# Tuning a nanobody against a DUF86 protein

The target is a DUF86 domain-containing protein from Phaeodactylibacter sp., or possibly one domain of it.

Target sequence: MRRKPQDKERLEHILEAANNIQEFTEGVSYEEYLQNKVLQYAIVKNFEIIGEAAHHLTKELKEKTKDKIEWRKITAFRHILVHDYWMIDFETVWNSKETKLDSLIEEVEKVIAGL

Starting nanobody (VHH): QVQLQESGGGLVQAGGSLRLSCAASERIDDSGAMGWFRQGPGKEREFAAAIYILVDITYYADSVKGRFTISRDNDKNTVYLQMNSLKPDDTAVYYCAAIVDEDAPGVNRESKYDYWGQGTQVTVSS

Predicted complex (target, then binder):
Amino acid sequence: MRRKPQDKERLEHILEAANNIQEFTEGVSYEEYLQNKVLQYAIVKNFEIIGEAAHHLTKELKEKTKDKIEWRKITAFRHILVHDYWMIDFETVWNSKETKLDSLIEEVEKVIAGL
Amino acid sequence: QVQLQESGGGLVQAGGSLRLSCAASERIDDSGAMGWFRQGPGKEREFAAAIYILVDITYYADSVKGRFTISRDNDKNTVYLQMNSLKPDDTAVYYCAAIVDEDAPGVNRESKYDYWGQGTQVTVSS
Repeated sequence: MRRKPQDKERLEHILEAANNIQEFTEGVSYEEYLQNKVLQYAIVKNFEIIGEAAHHLTKELKEKTKDKIEWRKITAFRHILVHDYWMIDFETVWNSKETKLDSLIEEVEKVIAGL
Repeated sequence: QVQLQESGGGLVQAGGSLRLSCAASERIDDSGAMGWFRQGPGKEREFAAAIYILVDITYYADSVKGRFTISRDNDKNTVYLQMNSLKPDDTAVYYCAAIVDEDAPGVNRESKYDYWGQGTQVTVSS
């Protein structure tokens, strides 16, 4: 991988943003989340960071890892959050955190370790 | 050049249900979206519902939220609009539309849609 330092930095940005979401939601119920606009937008911002960093990963890295990490969905989600900001469905944002985030962290850690 | 064909329109009594279908002549890229717009008598065409294909995220106009459900069958290149609890105000020509570009922002914006069907009439009687 000729661009290893650039891809590694982008992957580290993904991990930092994903870990931020986990930290911000530690001990927070869905009901509490729905009542907390600051938290809602903090989570959205970190999902946008994840998608932006993923967008800038090399095509080589994305092709090599696509069986474990759904890069196209990650960047599509960011695109929706940025471009449809007036229609953000905060239940969908919460569900993405609940169902996708742990797996993303685990797989990105593995990718970084193999660099 | 995608062609869209709506079906399932017709006359239904208020409180009833109807399911619209829209078949695309070819597969819409996963980065795109499909949606439904409607135009009532003497009114401007307005957004009703849309779905982002890759992530299956749905959006609804406030006037139909909770009553209408958009869904799709990827194997058949078909999107559906399940319309429940229909009201006379839902009377309109319903248009299927598609966004085929990866940069598919603003699914509620008519100007963002690349392809349009011919429309199917839905009439809700009291």

The site runs from target Arg72 to Thr92 and is helical apart from loop residues such as Asp84 and Ile88. Numbering is sequential along each chain, with no antibody scheme applied.

All structures and binding effects here are computed predictions, not measurements. Each mutant is built on and compared with the baseline, the best design so far. The first baseline, the starting nanobody, cannot be placed reliably on the target.

## 1. L54W

L54W, in the binder's CDR2, is predicted to be harmful. Neither the leucine nor the bulkier tryptophan version docks convincingly, so no contacts explain the difference.

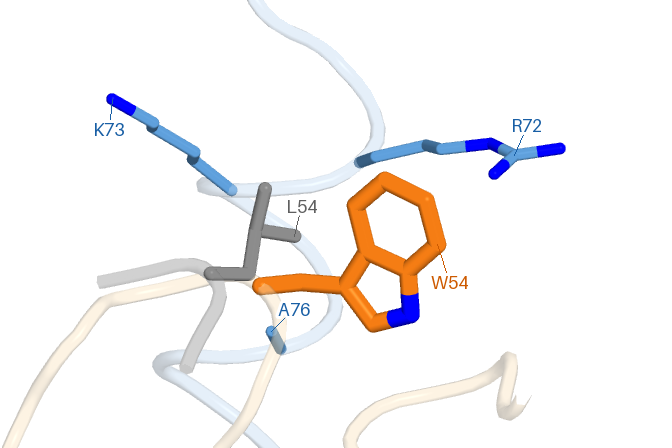
L54W near target Arg72, Lys73 and Ala76, with the old side chain gray, the new one orange and target residues blue. Here and below, any dashes link polar atoms that lie close in one sampled model; a bond that most other predictions lack is treated as absent in the text.

## 2. Y52L/Y59R

With Y52L/Y59R, the modelled interface deteriorates. Two CDR2 tyrosines give way to an aliphatic and a charged side chain, but the placement stays uncertain and neither replacement can be singled out.

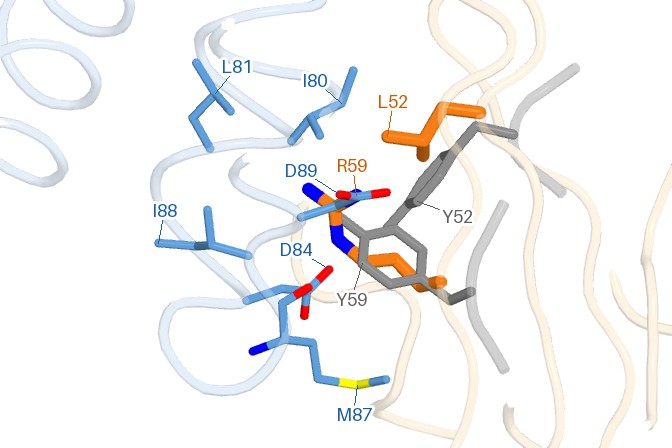
Y52L/Y59R near target Ile80, Asp84 and Met87.

## 3. L54A/Y59S/D103Q

L54A/Y59S/D103Q is expected to reduce affinity. It shrinks two CDR2 side chains and removes a CDR3 charge, again without a dependable binding mode to interpret.

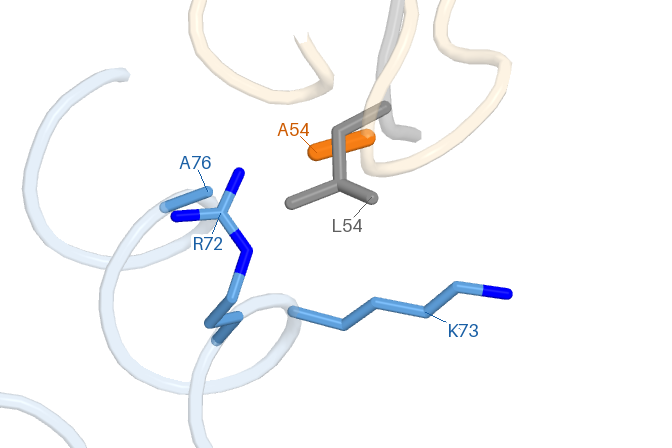
L54A near target Arg72, Lys73 and Ala76.

## 4. Y59T

Y59T is predicted to stabilize the complex greatly. The nanobody now takes a well-defined position, with its Thr59 resting against target Met87 and hydrogen bonding to that residue's backbone.

Threonine's short, branched side chain probably permits a close approach that tyrosine obstructs. Serine offers a hydroxyl too, but lacks the methyl and was only tried alongside other replacements. Y59T becomes the baseline.

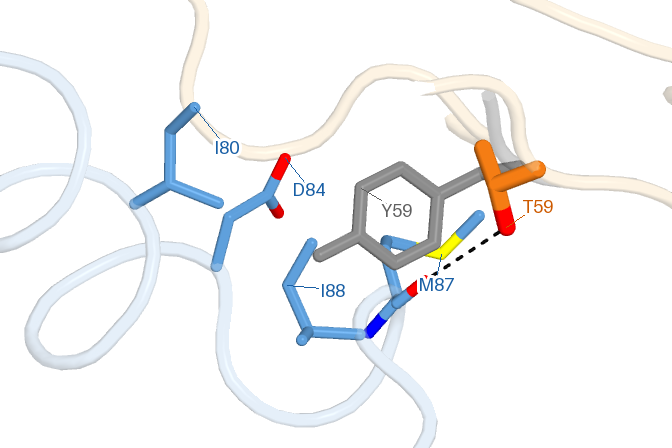
Y59T near target Asp84, Met87 and Ile88.

## 5. Y52L

Y52L alone is predicted to be severely damaging. In the baseline, binder Tyr52 lies against target Ile80 and Asp84 and hydrogen bonds to Asp84. With leucine, the defined placement disappears. Leucine is hydrophobic but has neither ring nor hydroxyl, which suggests that this spot needs tyrosine's shape, its polar tip or both.

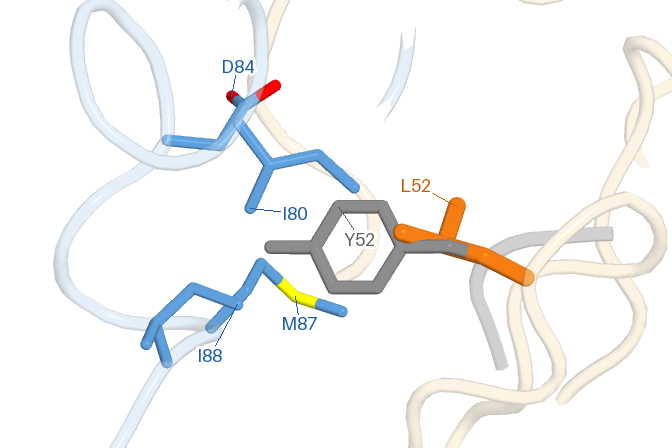
Y52L near target Ile80 and Asp84.

## 6. Y52R/G106Y

Y52R/G106Y is expected to reduce affinity sharply. Both original binder residues hydrogen bond to target Asp84, Gly106 through its backbone, and the mutant no longer docks reliably. Arginine could in principle pair with aspartate, but may replace the ring poorly. A tyrosine at 106 could also crowd CDR3.

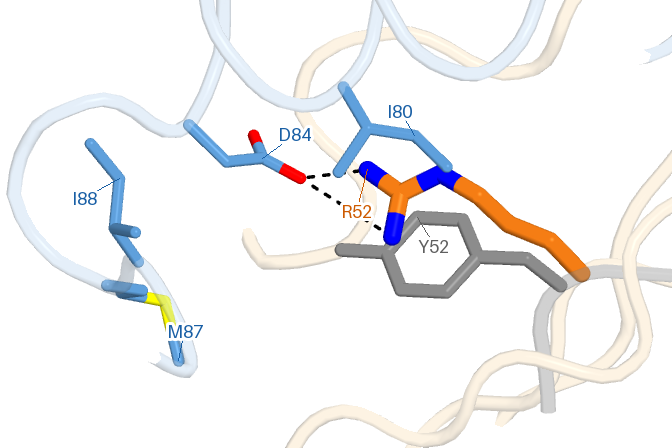
Y52R near target Ile80 and Asp84.

## 7. Y52R/A104Y/N108M

Under Y52R/A104Y/N108M, the modelled interface deteriorates drastically and the orientation becomes uncertain. Binder Ala104 has no stable contact to lose, whereas Asn108 hydrogen bonds to target Trp86 and touches Met87. Losing Tyr52 may be explanation enough, given mutant 5, though the other replacements could contribute.

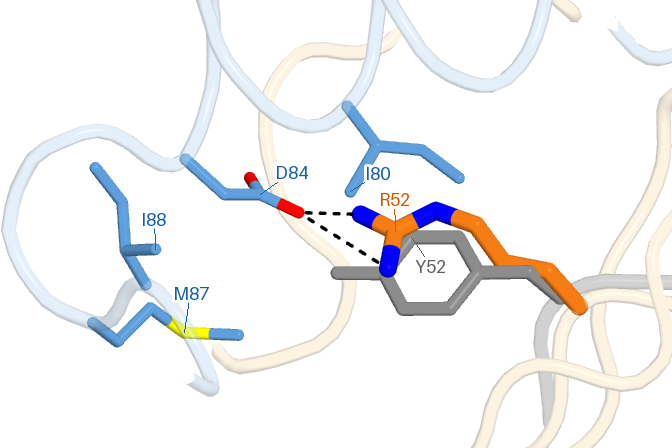
Y52R near target Ile80, Asp84 and Met87.

## 8. V55I/D103R

V55I/D103R is predicted to destabilize the complex substantially. Binder Val55 sits against target Lys73 and Ala76, while isoleucine meets Phe77 instead. Binder Asp103 makes a backbone hydrogen bond to target His79, but arginine finds no lasting partner. The bond from binder Asn108 to Trp86 also goes.

The larger isoleucine may shift CDR2, or arginine may dislike the nearby basic residues; the pair cannot be separated.

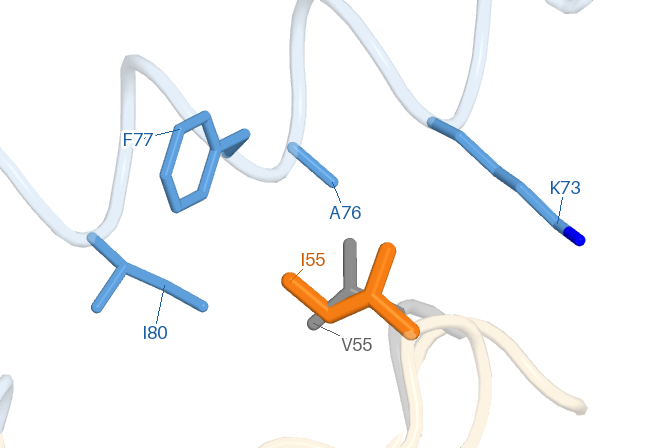
V55I near target Lys73, Ala76 and Phe77.

## 9. D30L/T59R

D30L/T59R is predicted to be very harmful, leaving no trustworthy binding mode. Leucine cannot reproduce the salt bridge between CDR1 Asp30 and target Arg72. Arginine at 59 puts a long side chain where threonine fits against target Met87. Either loss could be responsible.

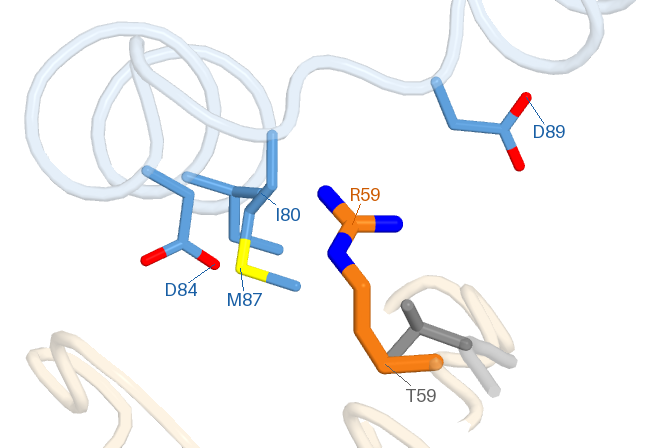
T59R near target Asp84, Met87 and Asp89.

## 10. T59V/A104L

T59V/A104L is expected to reduce affinity. Valine mimics threonine's shape and still contacts target Met87, but without a hydroxyl the hydrogen bond is gone. Binder Leu104 only grazes target His79 and Asp84, and Asn108 loses its bond to Trp86.

The nanobody stays docked, hinting that compact branching at 59 supports the placement and the hydroxyl adds to it, although A104L clouds the comparison.

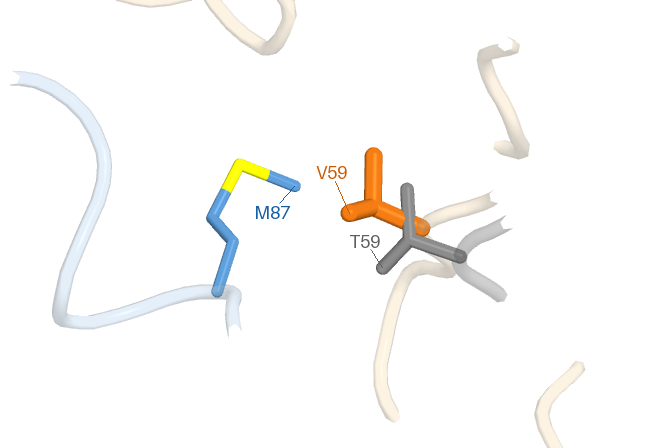
T59V beside target Met87.

## 11. I57T

I57T is predicted to be highly damaging. Binder Ile57, in CDR2, nestles against target Phe77 and Thr92, and with threonine the model cannot settle on a placement. A smaller, more polar side chain probably covers this hydrophobic patch too poorly.

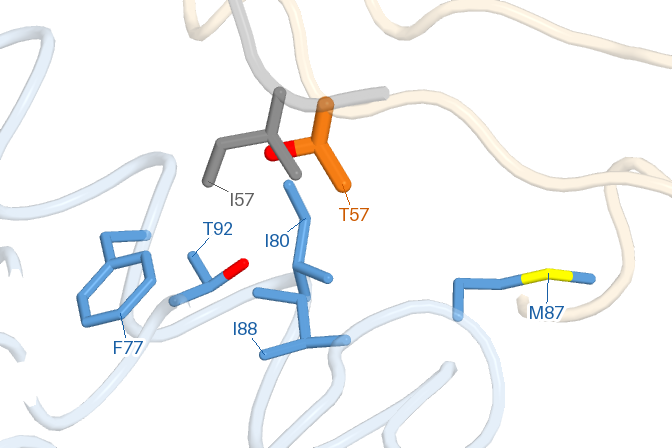
I57T near target Phe77, Ile80 and Thr92.

## 12. P105H

With P105H, in CDR3, the modelled interface improves. Histidine lies against target His83, as proline does, while binder Val107 loses contact with Met87 and Asn108 loses its bond to Trp86.

These contacts do not explain the gain, though a polar ring or a freer backbone might suit this histidine-bearing surface. P105H is carried forward.

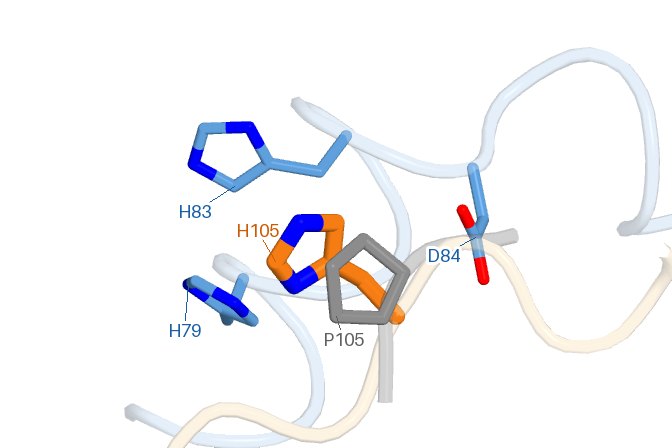
P105H near target His79, His83 and Asp84.

## 13. D103L/A104V/E110P

D103L/A104V/E110P is predicted to be advantageous. Binder Leu103 keeps aspartate's contact and backbone hydrogen bond with target His79. Val104 brushes Ile80 as well as His79, and position 110 makes no consistent contact before or after. Elsewhere, binder Val55 gains contacts with target Ala76 and Phe77, and His105 with Asp84.

Position 103 apparently needs no negative charge, and the reshaped CDR3 may seat the nanobody more snugly. All three replacements join the baseline, with no way to divide the credit.

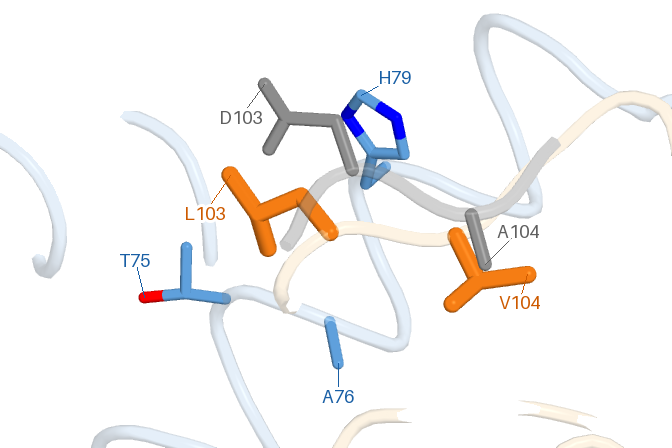
D103L/A104V near target Thr75, Ala76 and His79.

## 14. I57M/V107N

I57M/V107N is predicted to destabilize the complex markedly. Methionine keeps isoleucine's contacts with target Phe77 and Thr92 and also reaches Ile80 and Asp89. However, binder Val107, which leans on target Met87 in this baseline, becomes an asparagine that only skims Met87 and Asp84.

The binder's framework Phe47 also loses Met87, Thr59 loses its hydrogen bond, and His105 loses Asp84. Either replacement could be loosening the grip around Met87, and methionine's wider reach does not compensate.

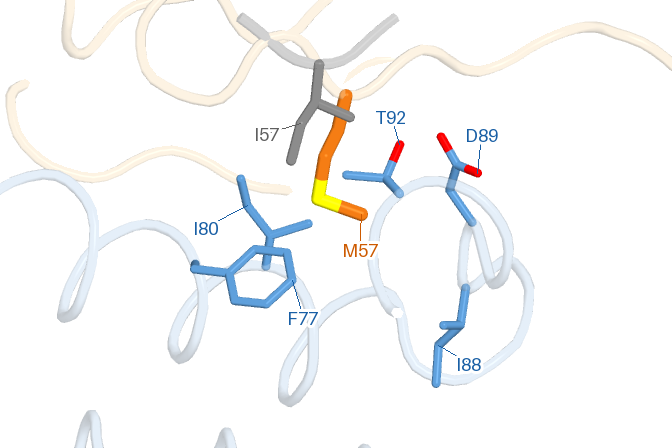
I57M near target Phe77, Ile80, Asp89 and Thr92.

## 15. L54F

L54F is expected to reduce affinity. Phenylalanine lies along target Arg72 and Lys73 just as leucine does, but binder Leu103 loses its backbone hydrogen bond to His79. The ring gains no new partner and, like tryptophan, may be an awkward fit, though the contacts leave the cause unclear.

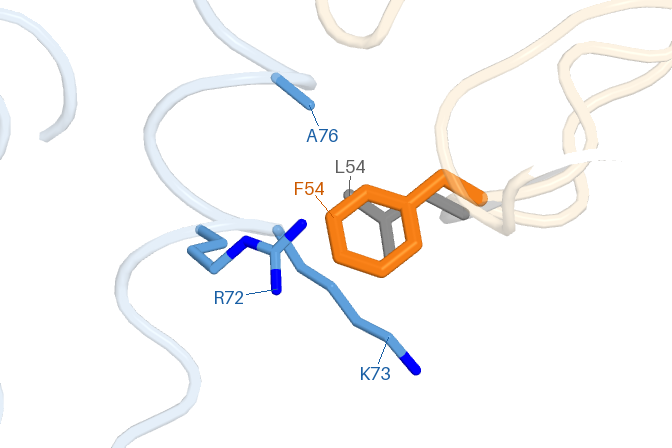
L54F near target Arg72, Lys73 and Ala76.

## 16. I28T/V100R

I28T/V100R is predicted to be helpful. Neither position, in CDR1 and CDR3 respectively, holds a persistent target contact before or after. Binder Leu103 picks up target Thr75 but gives up its backbone bond to His79, so that bond seems dispensable. Any benefit is presumably indirect, perhaps through loop shape. Both replacements are kept.

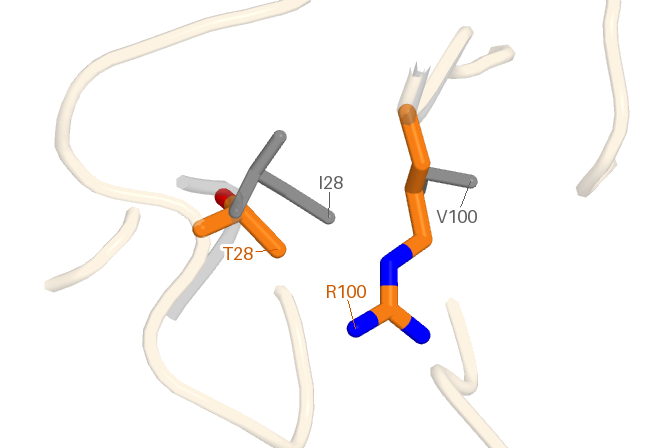
I28T/V100R, with no target residue close enough to be drawn.

## The resulting design

Mutant 16 is the best overall, carrying I28T/Y59T/V100R/D103L/A104V/P105H/E110P. Its modelled interface is well defined and greatly improved over the start.

Final nanobody: QVQLQESGGGLVQAGGSLRLSCAASERTDDSGAMGWFRQGPGKEREFAAAIYILVDITTYADSVKGRFTISRDNDKNTVYLQMNSLKPDDTAVYYCAAIRDELVHGVNRPSKYDYWGQGTQVTVSS

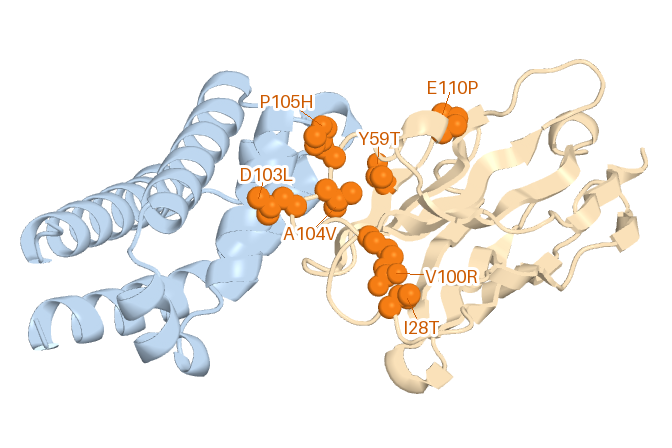
The whole final complex, with the target pale blue, the binder pale orange and side chains that differ from the start as orange spheres.

## What this target wants

The predictions favor a close-fitting CDR2. The clearest preferences are for a compact, hydrogen-bonding Thr59 at target Met87, Tyr52 across target Ile80 and Asp84, and hydrophobic Ile57 against target Phe77 and Thr92. Aliphatic Leu54 and Val55 cover the helix from target Arg72 to Phe77.

Around that core, the final model pairs acidic binder Asp30 and Glu102 with target Arg72. Binder Leu103 rests against target Thr75, Ala76 and His79, while His105 hydrogen bonds to His79 and touches His83 and Asp84. The backbones of binder Gly106 and Val107 bond to Asp84, and binder Phe47, Val107 and Asn108 surround Met87.

The predictions argue against bulk at 59, aromatics at 54, replacing Tyr52, and a small polar residue at 57. On weaker evidence from combined replacements, they also disfavor arginine at 103, a large residue at 106 and a polar one at 107.